Interviewer: The target is the bacterial regulatory protein ArsR: MQPIRTDTVEDYRRKAKVMKALGHPSRLMIVDELSRGERCVCDLTALVGHDMSTVSKHLSVLREAGIVVDDKRGLQVFYRLKVPCVLNFFKCVDAVLAAK

The starting antibody Fv, numbered sequentially along each chain, is: VH: QVQLVQSGAEVVKPGASVKVSCKASGYTFTEYYMHWVRQAPGQGLEWIGSINPRSGSTNYAQKFQGRATLTVDTSISTAYMELSRLRSDDTAVYYCTRPLRGHLYVLDVWGKGTTVTVSS VL: DIVMTQTPLSLSVTPGQPASISCKSSQSLDHVYMSAWLSWYLQKPGQSPQSLIYKVSNRASGVPDRFSGSGSGTDFTLKISRVEAEDVGVYYCGQDYKRRPTFGSGTKVEIK

Structure prediction before any mutation:
């Protein structure tokens, strides 16, 4: 018996949601900094600017897409990359920008 | 526009402490780390440490751990670096510096420096 | 701490000629998936340092395209395609891979 075939469009929708989560300068900055280890929201706010509520919204988008995971430690919340291989995206994007 | 204005030159004796100030203007002080870097006469750059003004959290180079203390007063947008138990080889220009947006350690805006001379 | 070694310690360059500065780190600055955490700074005579290049090859705002950076792993290079009088000063490489910045000893660039 063959496994249930995933609707090809549905498969691309799932992939697109992950890519959309990366499609913002602030979220790219966050992912880039998290490549070298976890950070608290306070430090990610110093990275991105704006206020902590704005940065928390970006982190929620990344978390909902499965890119980051949070870890509450008392009054601080730390974030880390859930799937570090997502970082390969930067090499490809840099290659696209260089070919222009 | 964006400026880091540092306190004036200091002459101090060995064994004493010095506290250098750095007043920020032209940007929101709590939105960036503040770093301190020193440069001895004729020498290169040496990172001392960083502080997150929003949380007060600090990180120091191993060489300065236990001797340097970084603080902020966010009400006047000012960062401070205190260095204790001074030796003659602490004679240097001390810079405050703010990173580039999107980075925590790529240093973008620099103060003009504060000369600290340790002399007996 | 990661030791950064620059060569040469000084360069004397005829205006309009190229210059090349090497920076070597005591351990790899690459992340498995990303470019290295390596920056270049210039300190002009009597001035504070200024950022030139970050993440190996990205020019800071306002930096002319005659400046370029390259390298990976432990070996990095800053090139100036045509040295101008305003390029005189001391060039520093710096790394922040482990969130503890260290700098090279500097390369002084002068006009002949």
């Amino acid at each position: 018996m063959q496994p249930i075939r995933t609707d090809t469009v549905e498969d691309y929708r799932r992939k697109a949601k992950v890519m959309k989560a990366l499609g913002h300068p602030s979220r790219l900055m966050i992912v880039d900094e998290l490549s070298r280890g976890e950070r608290c929201v306070c430090d990610l706010t110093a990275l991105v600017g704006h206020d902590m509520s704005t940065v928390s919204k970006h982190l929620s988008v990344l978390r909902e897409a499965g890119i980051v995971v949070d870890d509450k430690r008392g009054l601080q919340v730390f974030y880390r990359l859930k799937v570090p291989c997502v970082l390969n995206f930067f090499k490809c994007v840099d290659a696209v920008l260089a070919a222009k | 526009q964006v400026q880091l204005v540092q306190s004036g030159a200091e002459v101090v004796k060995p064994g004493a402490s010095v506290k250098v100030s750095c007043k920020a203007s032209g940007y929101t002080f709590t939105e960036y780390y503040m770093h301190w870097v020193r440069q001895a006469p004729g020498q290169g750059l040496e990172w001392i440490g960083s502080i997150n003004p929003r949380s007060g959290s600090t990180n120091y180079a191993q060489k300065f751990q236990g001797r340097a203390t970084l603080t902020v007063d966010t009400s006047i947008s000012t960062a401070y670096m205190e260095l204790s138990r001074l030796r003659s080889d602490d004679t240097a220009v001390y810079y405050c510096t703010r990173p580039l947006r999107g980075h925590l350690y790529v240093l973008d805006v620099w103060g003009k420096g504060t000369t600290v001379t340790v002399s007996s | 701490d990661i030791v950064m070694t620059q060569t040469p310690l000084s360069l004397s360059v005829t205006p309009g000629q190229p210059a090349s500065i090497s920076c070597k780190s005591s351990q790899s600055l690459d992340h498995v998936y990303m470019s290295a955490w390596l920056s270049w700074y210039l300190q002009k005579p009597g001035q504070s340092p200024q950022s030139l290049i970050y993440k190996v090859s990205n020019r800071a705002s306002g930096v002319p395209d005659r400046f370029s950076g390259s390298g990976s792993g432990t070996d990095f290079t800053l090139k100036i395609s045509r040295v101008e009088a305003e390029d005189v000063g001391v060039y520093y490489c710096g790394q922040d891979y482990k969130r503890r910045p260290t700098f090279g000893s500097g390369t002084k660039v002068e006009i002949k």

Designer: Every structure and outcome here comes from computation, not from an experiment.

Interviewer: Good or bad for binding: VH Y33P/VL R99G?

Designer: Very bad, by prediction. VH Tyr33 hydrogen-bonds to target Arg39 and Asp43, while VL Arg99 forms a salt bridge with target Glu33 and hydrogen-bonds to nearby backbone. Proline and glycine cannot supply those side-chain interactions, and no reliable complex emerges.

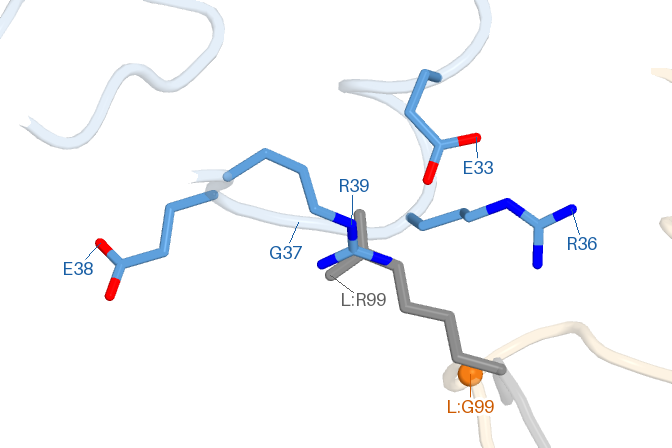
VL R99G, with the old side chain gray, the new orange, and target Glu33 and Arg36 through Arg39 blue. These views use one predicted model apiece and draw its polar contacts as dashes; the text counts only contacts that most of the models share.

Interviewer: Is VH H103M/VL W37Y/VL R99L better, worse or the same as the incumbent, our best design so far?

Designer: Predicted to be worse. VL Tyr37 gains hydrogen bonds to target Asp32, and VH position 103 stays peripheral. But VL Leu99 merely rests against target Arg39, giving up arginine's polar network, and VH Tyr33 and Tyr105 lose their bonds to that residue. Those losses probably outweigh the gain.

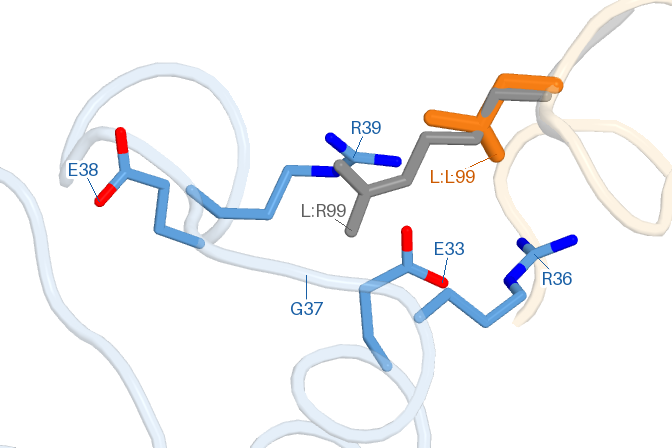
VL R99L beside target Glu33 and Arg36 through Arg39.

Interviewer: Where does VL H31P/VL K55G stand against the incumbent?

Designer: Far behind in the prediction. VL His31 hydrogen-bonds to the backbone of target Ser35, and VL Lys55 pairs with target Asp32. Neither replacement keeps a consistent contact, and either loss could matter.

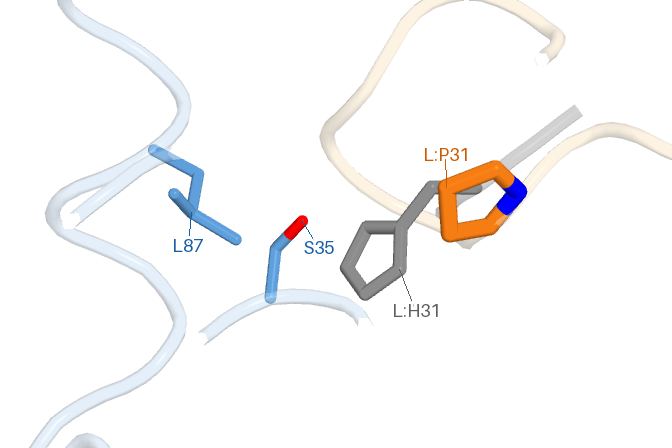
VL H31P with target Ser35 and Leu87.

Interviewer: Does VH Y32I/VH Y33F/VH L104S weaken or strengthen the grip?

Designer: It greatly weakens the predicted grip, leaving no dependable pose. VH Tyr32 only grazes the target, so the other changes are likelier causes. Phenylalanine lacks the hydrogen-bonding hydroxyl of VH Tyr33, and serine lacks the nonpolar bulk that VH Leu104 sets against target Ala46 and Leu47.

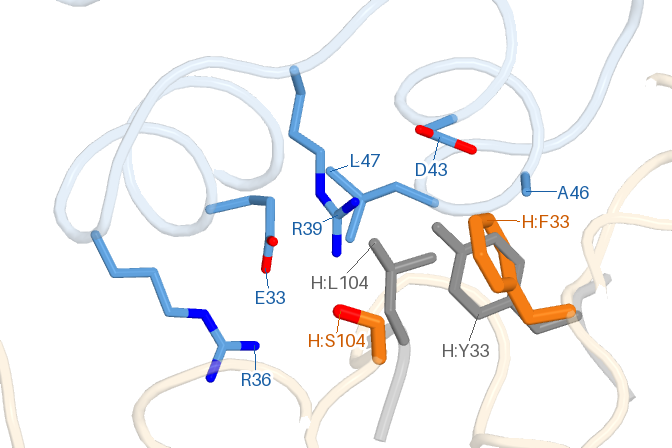
VH L104S/VH Y33F laid onto the earlier pose, near target Arg39, Asp43, Ala46 and Leu47.

Interviewer: Does VH N52A/VH L104F make the association less stable?

Designer: Yes, much less stable as modelled. Alanine removes the hydrogen bonds from VH Asn52 to target Asp43 and the Cys42 backbone. The larger VH Phe104 reaches target Arg39 and Asp43, while VH Tyr33 loses its bond to that arginine, possibly through crowding.

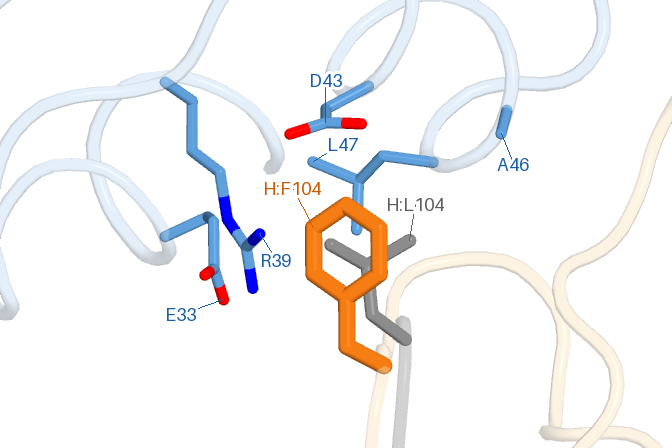
VH L104F among target Glu33, Arg39, Asp43, Ala46 and Leu47.

Interviewer: Does binding survive VH Y33V/VH L104V/VL Y97E intact?

Designer: No, predicted binding falls sharply, and the binder cannot be placed reliably. The valines may be too short to cover the target helix around Asp43, Ala46 and Leu47. VL Tyr97 only brushes target Arg36, so its part is unclear.

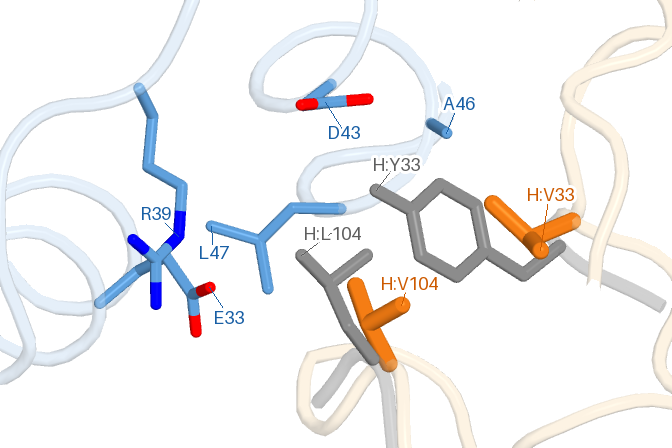
VH L104V/VH Y33V with target Glu33, Arg39, Asp43, Ala46 and Leu47.

Interviewer: Is VL V32A/VL D96Q good or bad for binding?

Designer: Predicted to be very bad. VL Ala32 gains a backbone hydrogen bond to target Lys91. Neutral VL Gln96 keeps the backbone bond to target Arg36 but loses the salt bridge, suggesting that this arginine needs a negative partner.

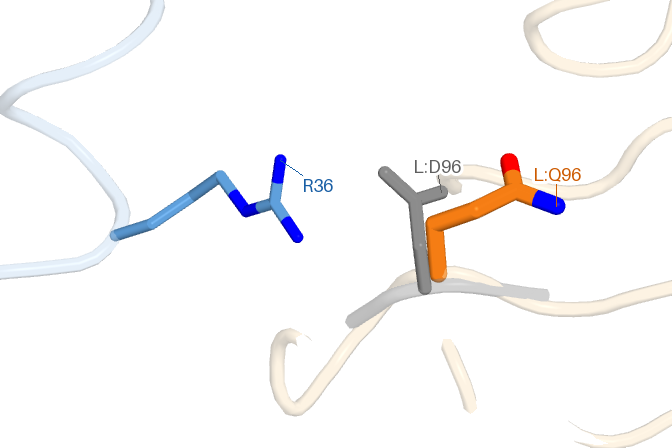
VL D96Q beside target Arg36.

Interviewer: Is VH Y33W/VL Y33S/VL Y97H better, worse or the same?

Designer: Better by prediction, and it becomes the incumbent. VH Trp33 keeps a hydrogen bond to target Asp43 and lies against Arg39 instead of bonding to it; a broad aromatic ring plausibly suits that arginine. VL Ser33 trades tyrosine's packing for a bond to the target's Leu87 backbone and contact with Lys91. VL His97 remains marginal. No single change can take the credit.

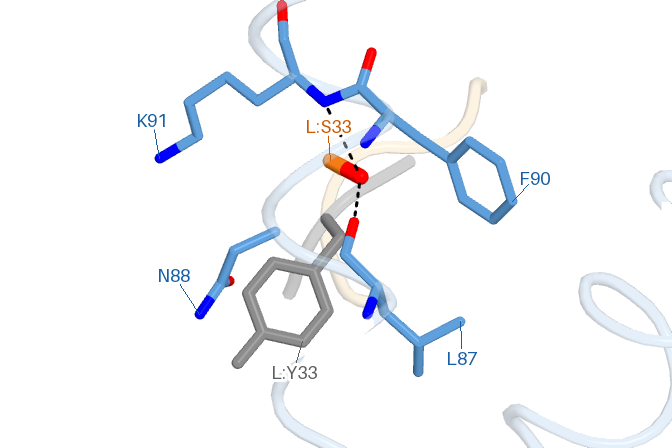
VL Y33S, with the old binder laid onto the new pose, near target Leu87, Asn88, Phe90 and Lys91.

Interviewer: Where does VH L104E/VL R99D stand against this incumbent?

Designer: Far behind, as computed, with no trustworthy pose. VH Glu104 would bring charge to the target's nonpolar Ala46 and Leu47, and VL Asp99 would turn attraction to target Glu33 into repulsion.

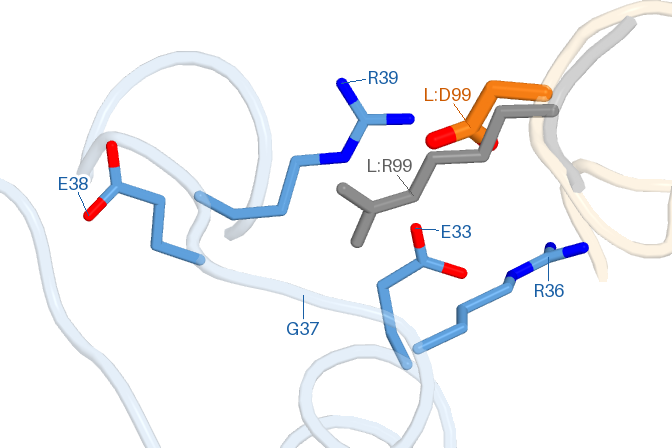
VL R99D laid onto the earlier pose, beside target Glu33 and Arg36 through Arg39.

Interviewer: Does VH R54W/VH G102P/VL M34E loosen or tighten the grip?

Designer: It loosens the predicted grip severely, and the arrangement becomes uncertain. VH Gly102 bonds backbone to backbone with target Leu47, which rigid proline may prevent. Tryptophan might also fit poorly against target Cys42 and Met52, and VL Glu34 would face the target's acidic Asp32 and nonpolar Phe90.

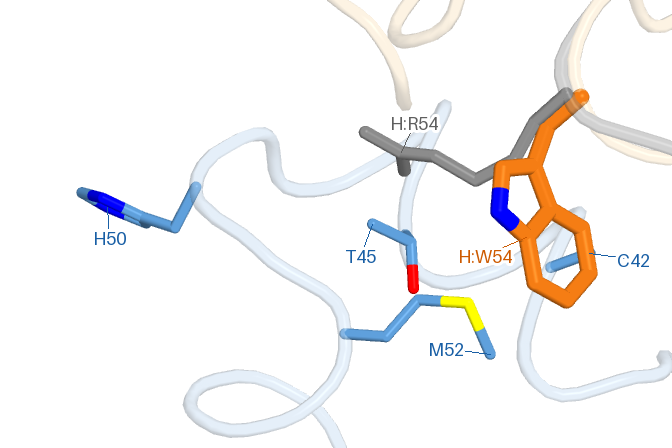
VH R54W laid onto the earlier pose, near target Cys42, Thr45, His50 and Met52.

Interviewer: Does VH W33D/VL S33Y destabilize the association?

Designer: Yes, greatly, in the prediction. VH Asp33 gives up the ring's packing and puts a negative charge near target Asp43, a likely penalty. The restored VL Tyr33 lies against target Leu87 and Asn88, but its own effect cannot be separated out.

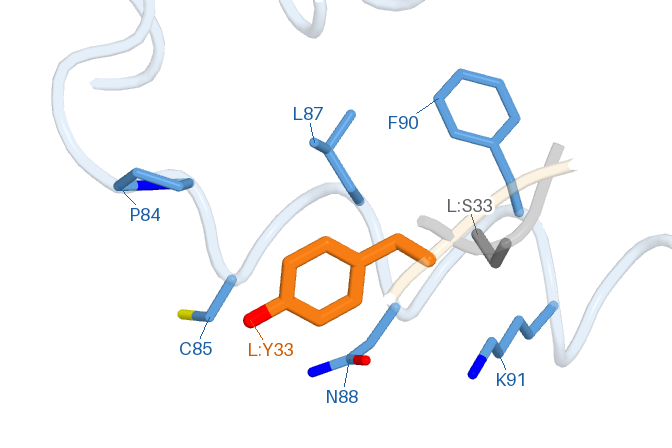
VL S33Y with target Pro84, Cys85, Leu87 and Asn88.

Interviewer: Does binding come through VH Y105E/VL S33D/VL K55P intact?

Designer: No, it is predicted to weaken drastically. The changes remove VH Tyr105, which contacts target Arg36 and Arg39, and the VL Lys55 salt bridge to target Asp32, while adding charge near target Leu87. Without a credible pose, the new contacts are unknown.

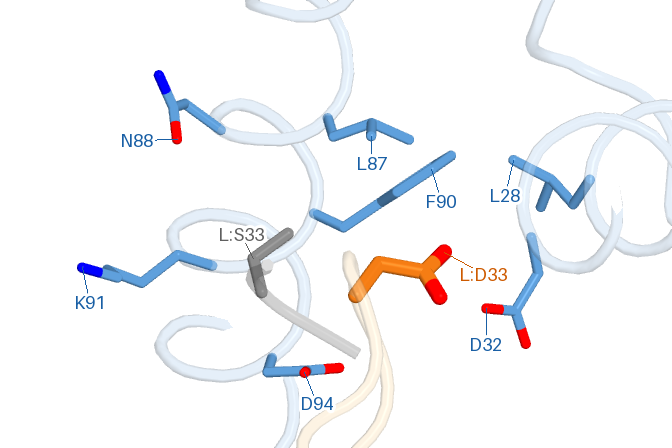
VL S33D laid onto the earlier pose, near target Leu87, Asn88, Phe90 and Lys91.

Interviewer: Good or bad: VH E31N/VH Y105K/VL S33P?

Designer: Very bad as computed, and no definite complex forms. VH Lys105 would put positive charge near target Arg36 and Arg39, and proline lacks the hydroxyl that VL Ser33 offers the target's Leu87 backbone. VH Glu31 has little contact to lose.

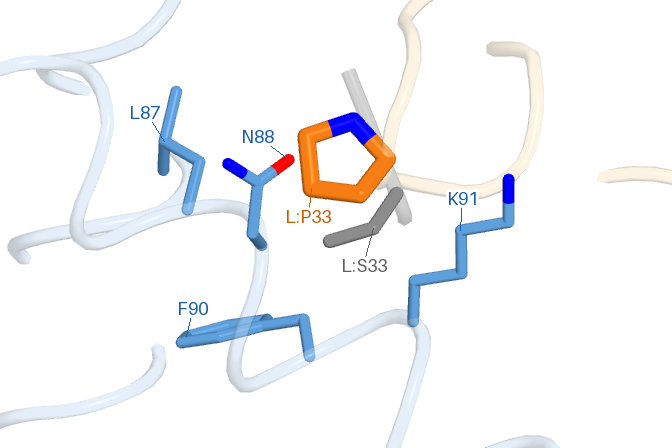
VL S33P beside target Leu87, Asn88, Phe90 and Lys91.

Interviewer: Is VH R101G/VH Y105L/VL S33G better, worse or the same?

Designer: Far worse, by prediction. VH Gly101 loses arginine's bond to the target's Ala46 backbone and its packing against Val48 and Gly49. VH Leu105 finds no lasting contact, and VL Gly33 only skims the surface. Even the unchanged VH Trp33 loses its bond to target Asp43.

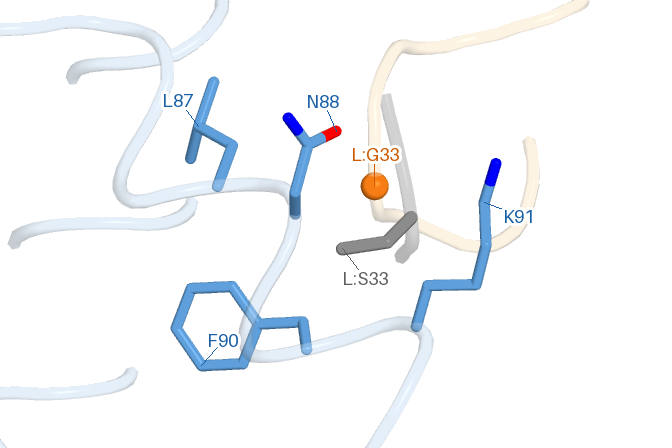
VL S33G near target Leu87, Asn88, Phe90 and Lys91.

Interviewer: Where does VH E31Q/VL M34L stand?

Designer: About level in predicted binding, so neither change is kept. VH Gln31 gains a bond to the backbone of target His50. VL Leu34 leaves target Asp32 for Lys91 and Asp94 while staying against Phe90, perhaps preserving the nonpolar contact that matters.

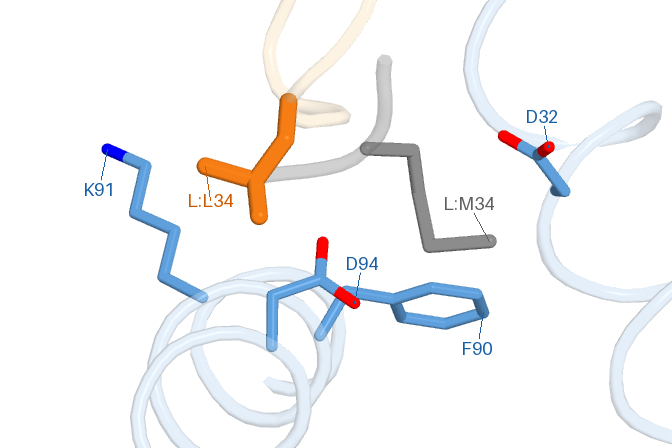
VL M34L with target Asp32, Phe90, Lys91 and Asp94.

Interviewer: Does VL S33Y/VL W37Y weaken or strengthen the grip?

Designer: It strengthens the predicted grip, and both changes join the incumbent. VL Tyr33 covers target Pro84, Cys85, Leu87 and Asn88, bonding to the Cys85 backbone. VL Tyr37 keeps tryptophan's packing against target Arg36 and adds hydrogen bonds to Asp32 and Ser35. Each change also appears in an earlier losing design, which suggests that its companions there do the harm.

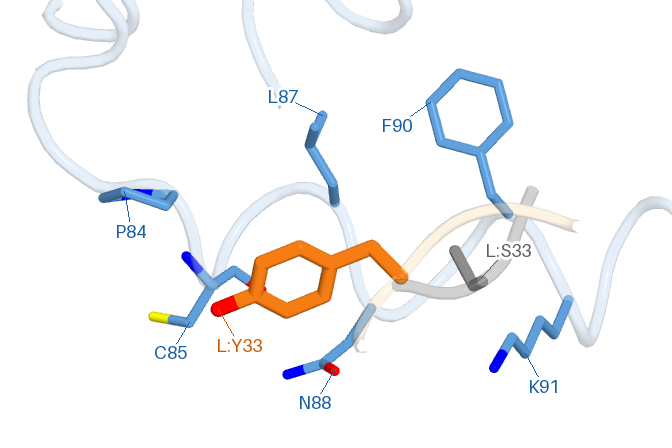
VL S33Y among target Pro84, Cys85, Leu87 and Asn88.

Interviewer: Does VH R54Y/VL K55L make the association less stable?

Designer: Yes, far less stable as modelled, with no reliable placement. Leucine cannot replace lysine's salt bridge to target Asp32, and tyrosine may not fit where VH Arg54 meets target Met52.

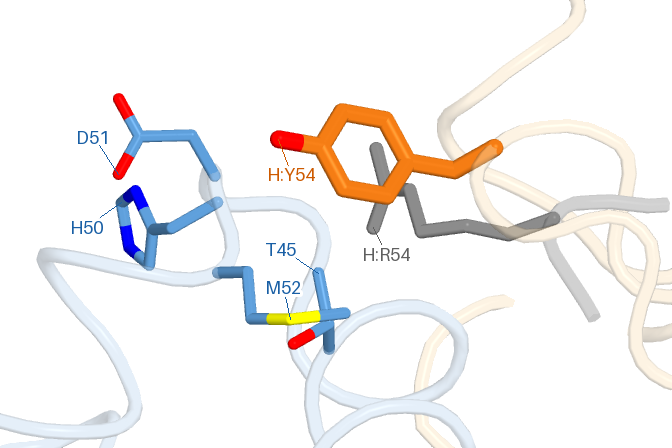
VH R54Y near target Thr45, His50, Asp51 and Met52.

Interviewer: Does binding survive VH R101K/VH L104E/VL V32L intact?

Designer: No, predicted binding drops steeply, and the pose is unresolved. VH Glu104 again brings charge to a largely nonpolar patch beside target Glu33. Lysine may not reproduce the hold of VH Arg101 on the target backbone, while VL Val32 has only a glancing contact.

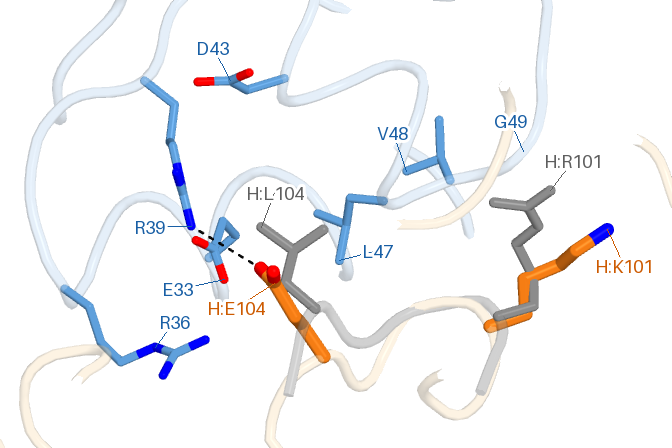
VH L104E/VH R101K with target Glu33, Leu47, Val48 and Gly49.

Interviewer: Which design is best overall?

Designer: The one carrying VH Y33W/VL W37Y/VL Y97H, with VL Tyr33 restored. It is predicted to bind far better than the start, with a confidently modelled interface: VH: QVQLVQSGAEVVKPGASVKVSCKASGYTFTEYWMHWVRQAPGQGLEWIGSINPRSGSTNYAQKFQGRATLTVDTSISTAYMELSRLRSDDTAVYYCTRPLRGHLYVLDVWGKGTTVTVSS VL: DIVMTQTPLSLSVTPGQPASISCKSSQSLDHVYMSAYLSWYLQKPGQSPQSLIYKVSNRASGVPDRFSGSGSGTDFTLKISRVEAEDVGVYYCGQDHKRRPTFGSGTKVEIK

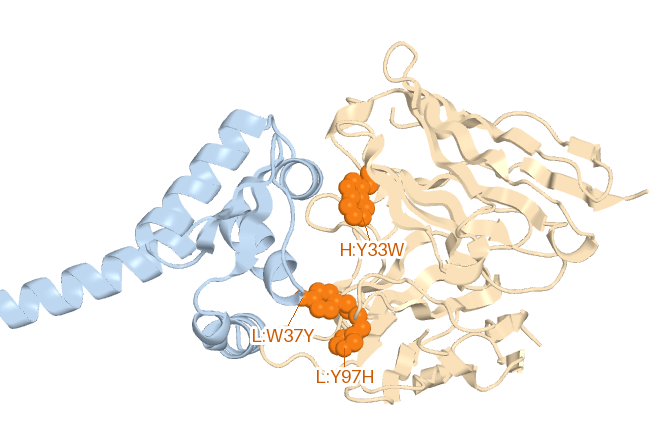
The whole final complex, with the target pale blue, the binder pale orange and side chains that differ from the start as orange spheres.

Interviewer: What does this target want from a binder?

Designer: The predictions favor aromatics that also hydrogen-bond: VH Trp33 at target Arg39 and Asp43, VH Tyr105 at target Arg39, VL Tyr37 at target Asp32 and Ser35, and VL Tyr33 along the target helix around Cys85. They favor complementary charges, with VL Lys55, Asp96 and Arg99 meeting target Asp32, Arg36 and Glu33 respectively. They also favor a medium-sized nonpolar VH Leu104 against target Ala46 and Leu47, and bonds to the target backbone from VH Asn52, Arg101 and Gly102 and VL His31.

Designs that break those salt bridges, remove the ring at VH position 33, replace VH Leu104 or put proline at contact positions all fare worse. Because the changes come in groups, each position's preference remains an inference.